The target is a bacterial ribonuclease P protein component: MLPKEKRLKRQREFIQVYRKGKVCRIDPLTVHALPASDLKVAFVVPKSVGKAVVRNRLKRRLSEAVRLNQDLFQNHHLIFRIEKDALPEKFSQLEELIRKVARGIYDQGPDPHN

The starting binder is a nanobody (VHH) of 121 residues: QVQLQESGGGLVQAGGSLRLSCTYSGQISDLSVTGWFRQAPGKERETVATILHIFDVTQYADAVKGRFTISRDNAKDTVYLEMNSLKPEDTAVYYCASLTYRDDSLKVDNWGQGTQVTVSS

Folding the sequences together gives this model.
């Protein structure tokens, strides 16, 4: 679990990331990313994906992968939305998915730097 | 322009439970917020709980954390307040409200008519 200071929690913060952030869609993830002075992350799973046990498991698995690979997302506020119960079963494959997301965030148009 | 209708209030014994419903109609955006507020006799109206529609991001007053749950059913255009472990101090008129973040603060756009919740000891 990410430390409290690295969690996106305020409704105002979610609105800013949604409204002003870039969107990267790599199945089963939709990721909103907004450049910032620090790292804050939220994980969201729509109720349509499954029951609470399933949704919490998905959040935990993705959260662990992001926590171990935080350097990929430094200086961003991010919302990771898990659209369906289809995260890779192997952790190494989940980490590869996250690396694709990070590349997608930086590869959206003429992005000068971090 | 959002119309709100509360239901589910009533009389309940301390320790009991109630579920309030707020059905909304009219134009709702992804950035809409719906909230529950309450007003006890002789007191000012206070925030109980709010939910941001796009990601179901919730916030709660300290006095109700762990006892109340706000949730949304998008298919029914309804926001719920599940109230558990009710106390006599929860006695109030409960209002549903629609809100929008404007100028970095949350502003109430419309109020419902209110529903009475009475918790007897």

The site combines a helical face of the target (Q11, R12, F14, I15, Y18 and R19) with neighbouring strand residues, including V44, I79 and R81. In the binder's CDR2, F55 lies against target F14, Y18, V44 and I79, and I54 against Y18, while T50, L52, V57 and Q59 gather around target Q11. Binder D30 and L31 in CDR1 and Y101 in CDR3 also meet the helix.

Residues are numbered sequentially along each chain, not by an antibody scheme. Every structure and effect described here is a computational prediction, and binding has not been measured.

## Candidate 1

With L31W/I51L/Q59H, the binder is predicted to bind far worse than the starting design. Originally L31 rests against target I15, Y18 and R19, Q59 lies against Q11, and I51 only grazes Q11. The variant cannot be placed reliably, so its contacts are unknown. Tryptophan may be too bulky for the leucine's space, but either other replacement could contribute.

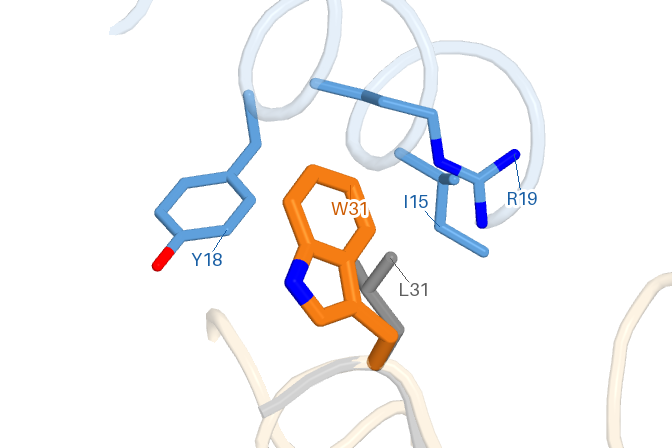
L31W laid onto the earlier pose, with the old side chain gray, the new one orange and target I15, Y18 and R19 blue. Throughout, dashed lines are the polar contacts of just the one model drawn; a bond that most other predictions lack is treated as absent in the text.

## Candidate 2

L31V/V57N is predicted to bind much worse than the start, and its position on the target is uncertain. Valine has less reach than L31 toward the helix. Binder V57 makes a backbone hydrogen bond to target Q11 and sits against Q11 and F14. Asparagine could keep that bond, but its polar amide probably suits the phenyl ring poorly.

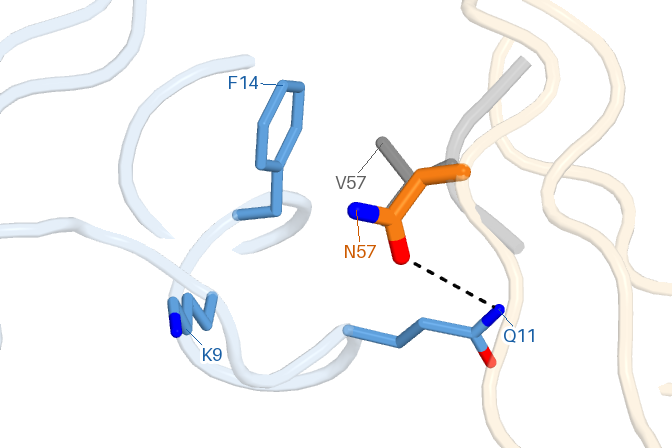
V57N with target K9, Q11 and F14.

## Candidate 3

The CDR2 replacements L52S/F55E/V57D make predicted binding far worse, leaving no dependable pose. In the starting design, L52 covers target Q11 and I15, and both F55 and V57 touch F14. Exchanging these nonpolar side chains for a hydroxyl and two carboxylates likely removes hydrophobic contact and adds charges that are costly to bury.

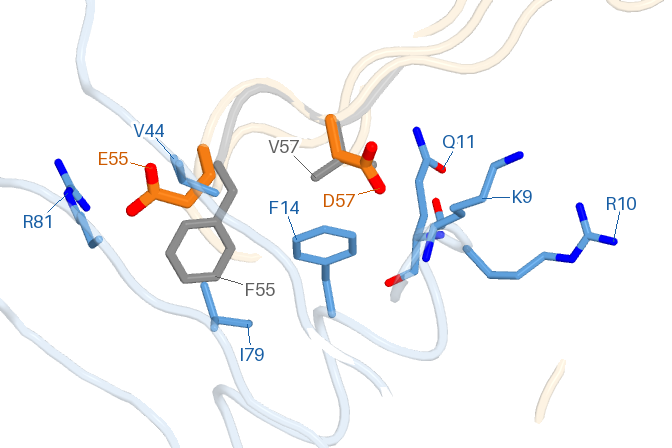
F55E and V57D laid onto the earlier pose, with target K9, R10, Q11, F14, V44, I79 and R81.

## Candidate 4

A binder carrying L31I/F55I is predicted to bind far worse than the start. It has no reliable placement, although both positions remain hydrophobic. The flat ring of F55 spans from target F14 and Y18 on the helix to V44 and I79 on the strands, and a shorter, branched isoleucine may fail to bridge them. This candidate alone cannot separate the two replacements.

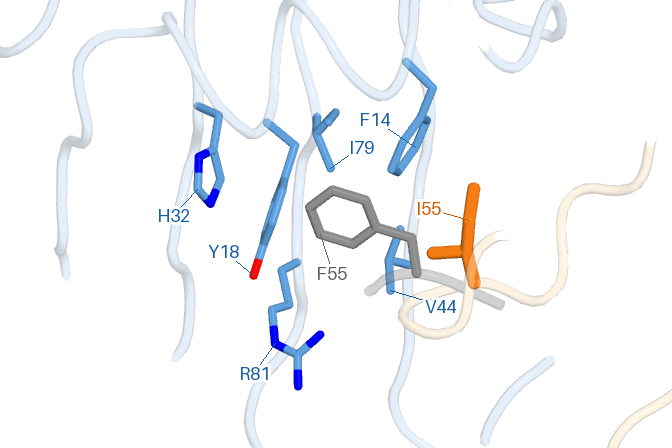
F55I among target F14, Y18, H32, V44, I79 and R81.

## Candidate 5

For D30I/L52G/D104L, predicted binding is much worse, and the complex is too uncertain to read. Isoleucine cannot reproduce a side-chain hydrogen bond from D30 to target Y18, and glycine removes the leucine that covers Q11 and I15. In CDR3, D104L takes away a negative charge near target R12. Any of these could matter.

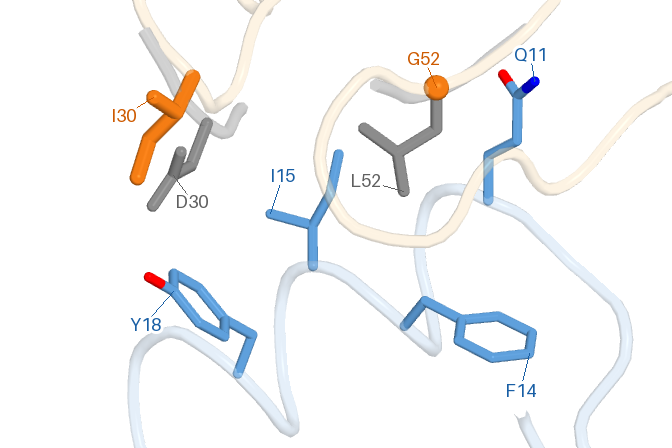
L52G and D30I laid onto the earlier pose, with target Q11, F14, I15 and Y18.

## Candidate 6

L31I/L106Y is predicted to bind about as well as the starting design, which remains the best design so far. I31 keeps the leucine's contacts with target I15, Y18 and R19. Position 106 in CDR3 trades a glancing touch on Q11 for one on I15, and binder Y101 gains a hydrogen bond to target Q16 without evident benefit. The tolerance of L31I here suggests that F55I drives the loss in candidate 4.

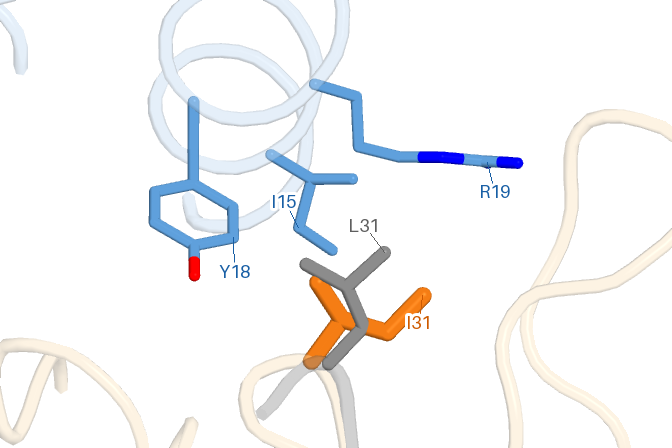
L31I beside target I15, Y18 and R19.

## Candidate 7

With T58P/K107I, the binder is predicted to bind better, and both replacements are carried forward in the new best design so far. Position 58 in CDR2 only brushes target Q11 before and after, and position 107 in CDR3 makes no lasting contact, so their contacts do not explain the gain. Proline might steady the backbone between V57 and Q59, which both engage Q11.

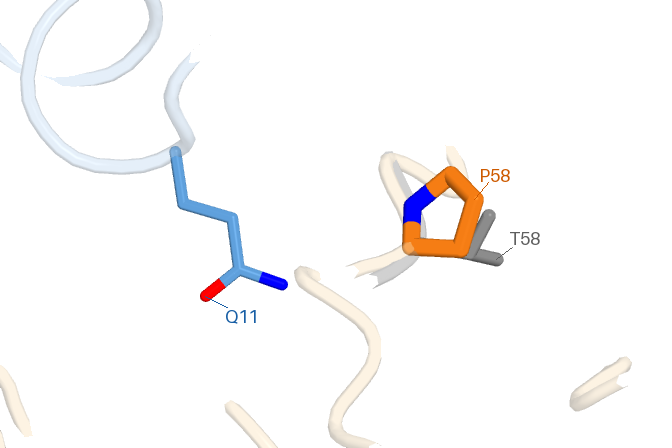
T58P near target Q11.

## Candidate 8

Adding D30E/H53L gives far worse predicted binding than candidate 7. E30 keeps the hydrogen bond to target Y18 and also leans on that residue, while position 53 in CDR2 stays clear of the target. Binder L31 and I54 lose Y18, and F55 loses I79. New contacts from L52 to target F14 and from N74 to K47 apparently do not compensate for this disturbed packing.

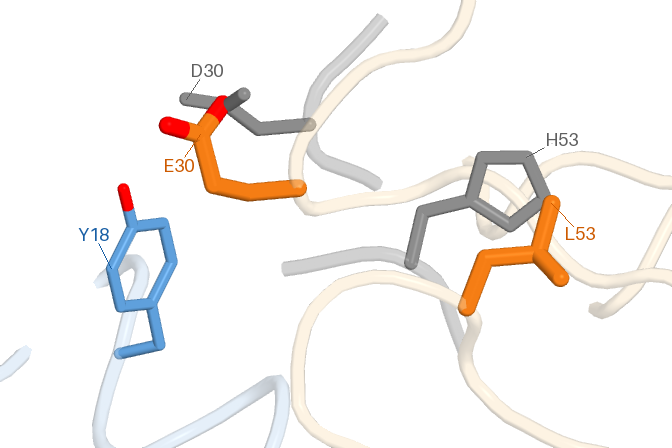
D30E and H53L with target Y18.

## Candidate 9

S29G/D30E, both in CDR1, leaves predicted binding essentially unchanged and is not kept. Neither serine nor glycine at 29 holds a target contact, and E30 hydrogen-bonds to Y18 as the aspartate does. The longer acid is thus acceptable in this setting. Either H53L is the main problem in candidate 8, or the flexible G29 helps accommodate glutamate.

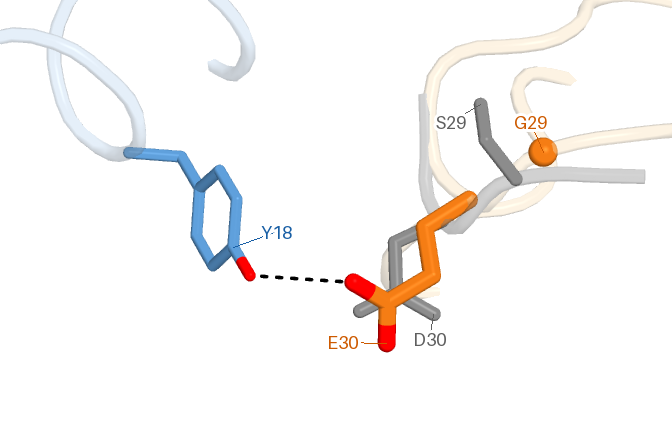
D30E and S29G with target Y18.

## Candidate 10

L52Y/V57S/D104Y is predicted to bind far worse than the best design so far, and no trustworthy pose emerges. Tyrosine may crowd the space where L52 meets target Q11 and I15, while serine offers F14 less nonpolar surface than V57. The other tyrosine removes the acid near target R12. Their separate effects are unknown.

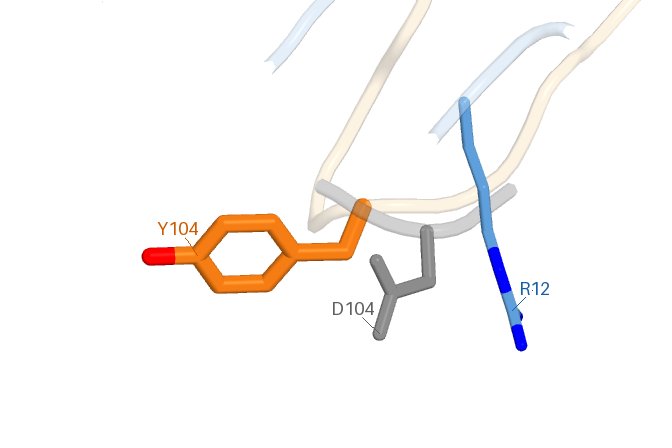
D104Y laid onto the earlier pose, near target R12.

## Candidate 11

Predicted binding is much worse with L52V/D104I. The shorter V52 keeps target Q11 but loses I15, and I104 settles against R12, which the aspartate only skims. The binder shifts: D30 forms a salt bridge with target R81, I54 moves from Y18 to F14, and F55 gives up Y18 and V44 while gaining K9. The new contacts seem a poor exchange for the original seating of F55.

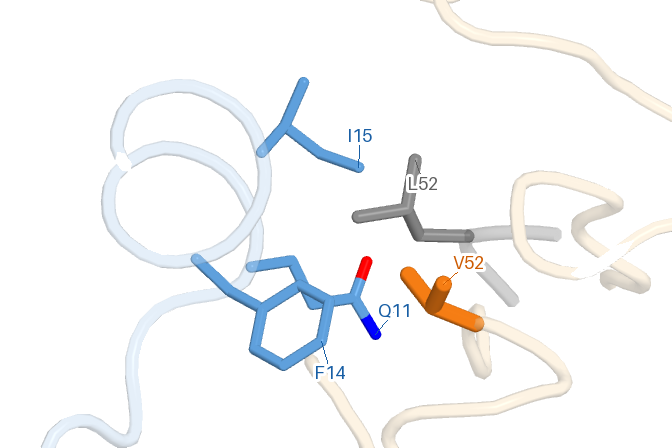
L52V with target Q11, F14 and I15.

## Candidate 12

The pair Q59H/D104Q is predicted to bind far worse than candidate 7. Where Q59 rests against target Q11, histidine hardly reaches it. Q104 gains hydrogen bonding to target R12, including through the backbone, but lacks the aspartate's charge. Looser packing at Q11, lost attraction to the arginine, or both may outweigh the added bonds.

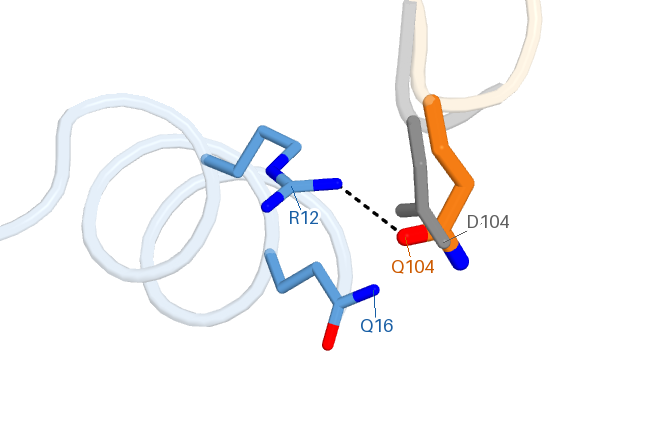
D104Q with target R12 and Q16.

## Candidate 13

D30N/T50I/F55M makes predicted binding much worse, with no credible placement on the target. Binder T50 hydrogen-bonds to target Q11, and isoleucine lacks its hydroxyl. Methionine is hydrophobic but flexible, and may fill the patch around target F14 and Y18 less well than a rigid ring. N30 could in principle still bond to Y18, though none of the replacements is isolated.

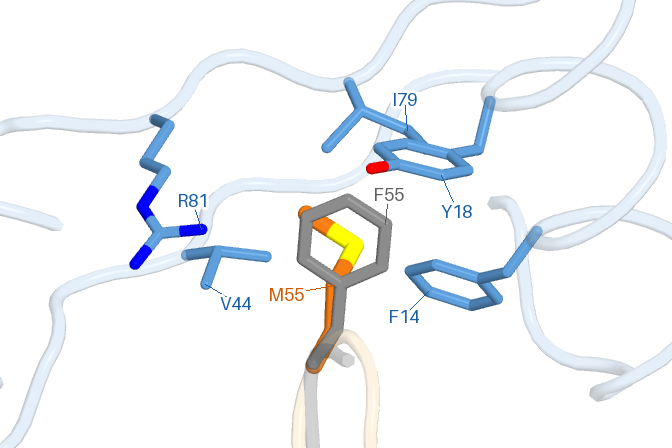
F55M laid onto the earlier pose, with target F14, Y18, V44, I79 and R81.

## Candidate 14

D30E/P58T, which restores the original threonine, is predicted to bind far worse than the best design so far. E30 retains the bond to target Y18 and position 58 still only grazes Q11, but framework R72 loses a backbone hydrogen bond to target K47. Since D30E is tolerated in candidate 9, the proline may matter, with the caveat that G29 is absent here.

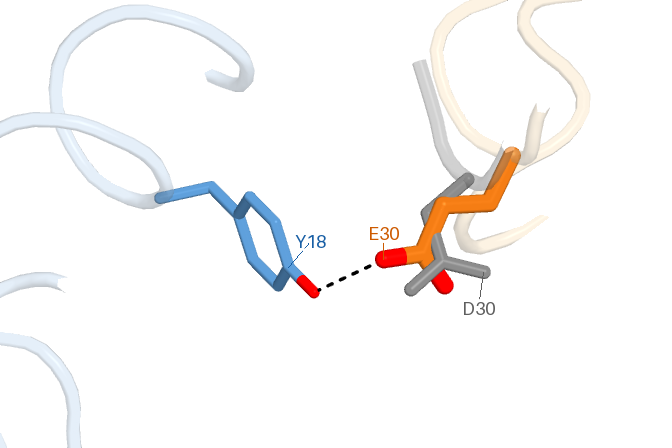
D30E beside target Y18.

## Candidate 15

S29G/L99M/D103G is predicted to bind better than candidate 7 and becomes the best design so far, with all three replacements kept. Positions 29 and 99 have no persistent target contact before or after, and G103 only begins to brush R12. In this design the neighbouring D104 forms a salt bridge with target R12. Glycine may let CDR3 bend to make it, but the gain cannot be assigned to one replacement.

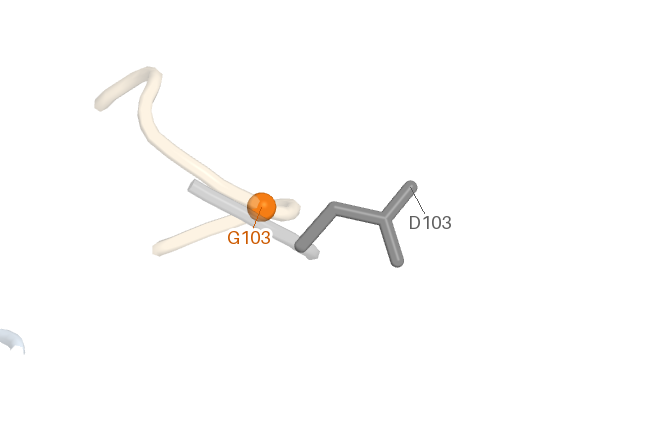
D103G, with no target residue close enough to be drawn.

## Candidate 16

Against candidate 15, L52T/D104Y is predicted to bind far worse, and its pose is unresolved. Threonine is shorter and more polar than the leucine lying on target Q11 and I15, and tyrosine cannot form the salt bridge with R12. Both changes plausibly weaken the hold on the helix.

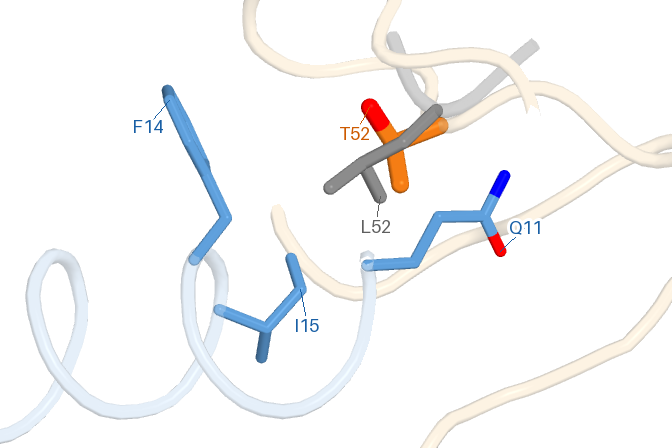
L52T with target Q11, F14 and I15.

## Candidate 17

With D30S/Y101W, the binder is predicted to bind worse. D30 now only skims target Y18, and serine loses even that. W101 preserves the tyrosine's hydrogen bond to Q11 and its contact with Q11, R12 and I15. The contacts explain little, though the larger ring may fit the helix less comfortably.

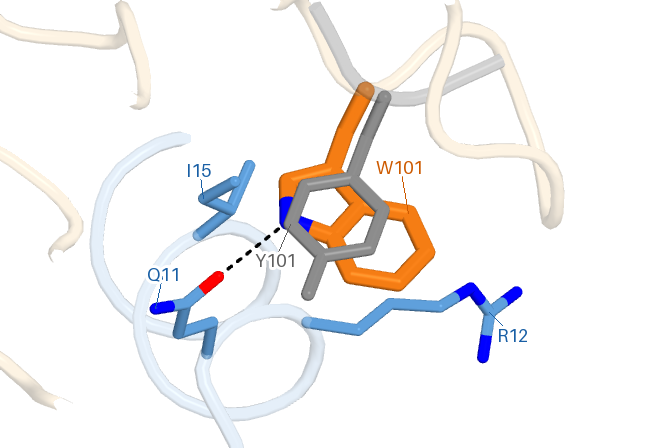
Y101W against target Q11, R12 and I15.

## Candidate 18

L31P/V57I leads to much worse predicted binding than candidate 15. P31 still touches target I15 and R19 but loses Y18, while I57 keeps the valine's contacts with Q11 and F14. The backbone bond from binder R72 to target K47 also disappears. Proline may distort CDR1, or the extra bulk at 57 may nudge the binder out of position.

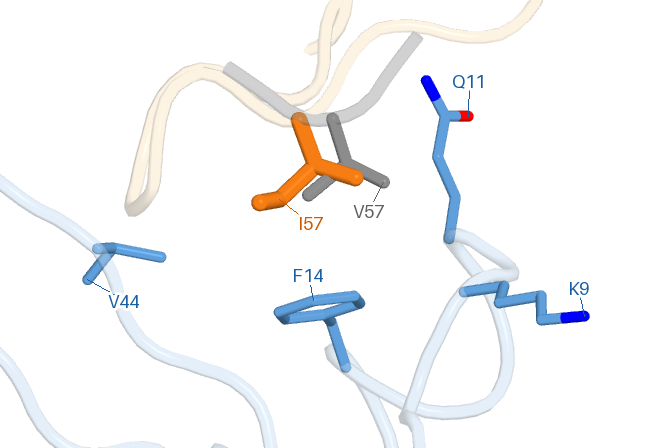
V57I with target K9, Q11, F14 and V44.

## Candidate 19

L31N/F55G/G103K is predicted to bind far worse than the best design so far. N31 retains only a faint touch on target I15, and G55 scarcely meets F14 and V44, vacating the ring's place. Binder Q59 also loses its hydrogen bond to the Q11 backbone. K103 gains a backbone bond to target R19, D30 engages Y18 and L52 reaches F14, but these apparently cannot replace the lost hydrophobic packing.

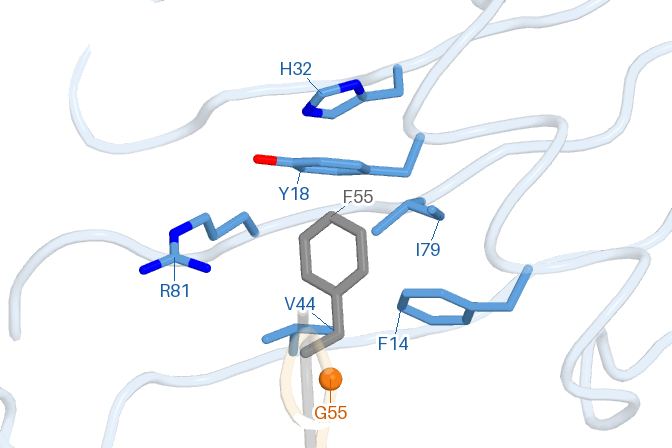
F55G among target F14, Y18, H32, V44, I79 and R81.

## The resulting design

The best design overall is candidate 15, which carries S29G/T58P/L99M/D103G/K107I and is predicted, with a confidently modelled interface, to bind far better than the start.

Its sequence is: QVQLQESGGGLVQAGGSLRLSCTYSGQIGDLSVTGWFRQAPGKERETVATILHIFDVPQYADAVKGRFTISRDNAKDTVYLEMNSLKPEDTAVYYCASMTYRGDSLIVDNWGQGTQVTVSS

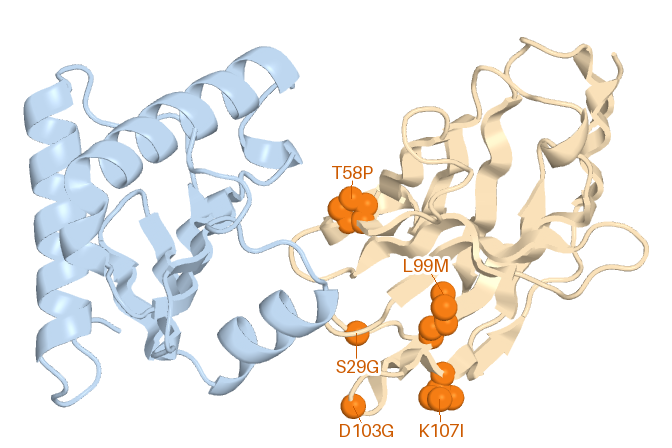
The whole final complex, with the target pale blue, the binder pale orange and side chains that differ from the start as orange spheres.

The predictions favor a closely fitted hydrophobic centre. Binder position 55 is best served by phenylalanine, spanning target F14, Y18, V44, I79 and R81, with I54 alongside on Y18. Medium-sized aliphatic side chains cover the helix: leucine or isoleucine at 31, leucine at 52 and valine at 57.

Around that centre, they favor polar partners for target Q11 and R12. Binder T50, Q59, Y101 and the backbone at V57 hydrogen-bond to Q11, while the acidic D104 pairs with R12. Framework R72 adds a backbone bond to target K47. The predicted gains come from replacements with little or no direct contact, in sets that include proline at 58 and glycine at 103, perhaps through their effect on loop shape.

The predictions argue against removing the ring at 55, resizing 52 or 57, putting polar groups in the hydrophobic centre, or trading central packing for new bonds at the edge. Replacements of Q59 and D104 also appear only in candidates predicted to bind worse. Because every candidate combines replacements, these preferences are firmer as a pattern than at any single position.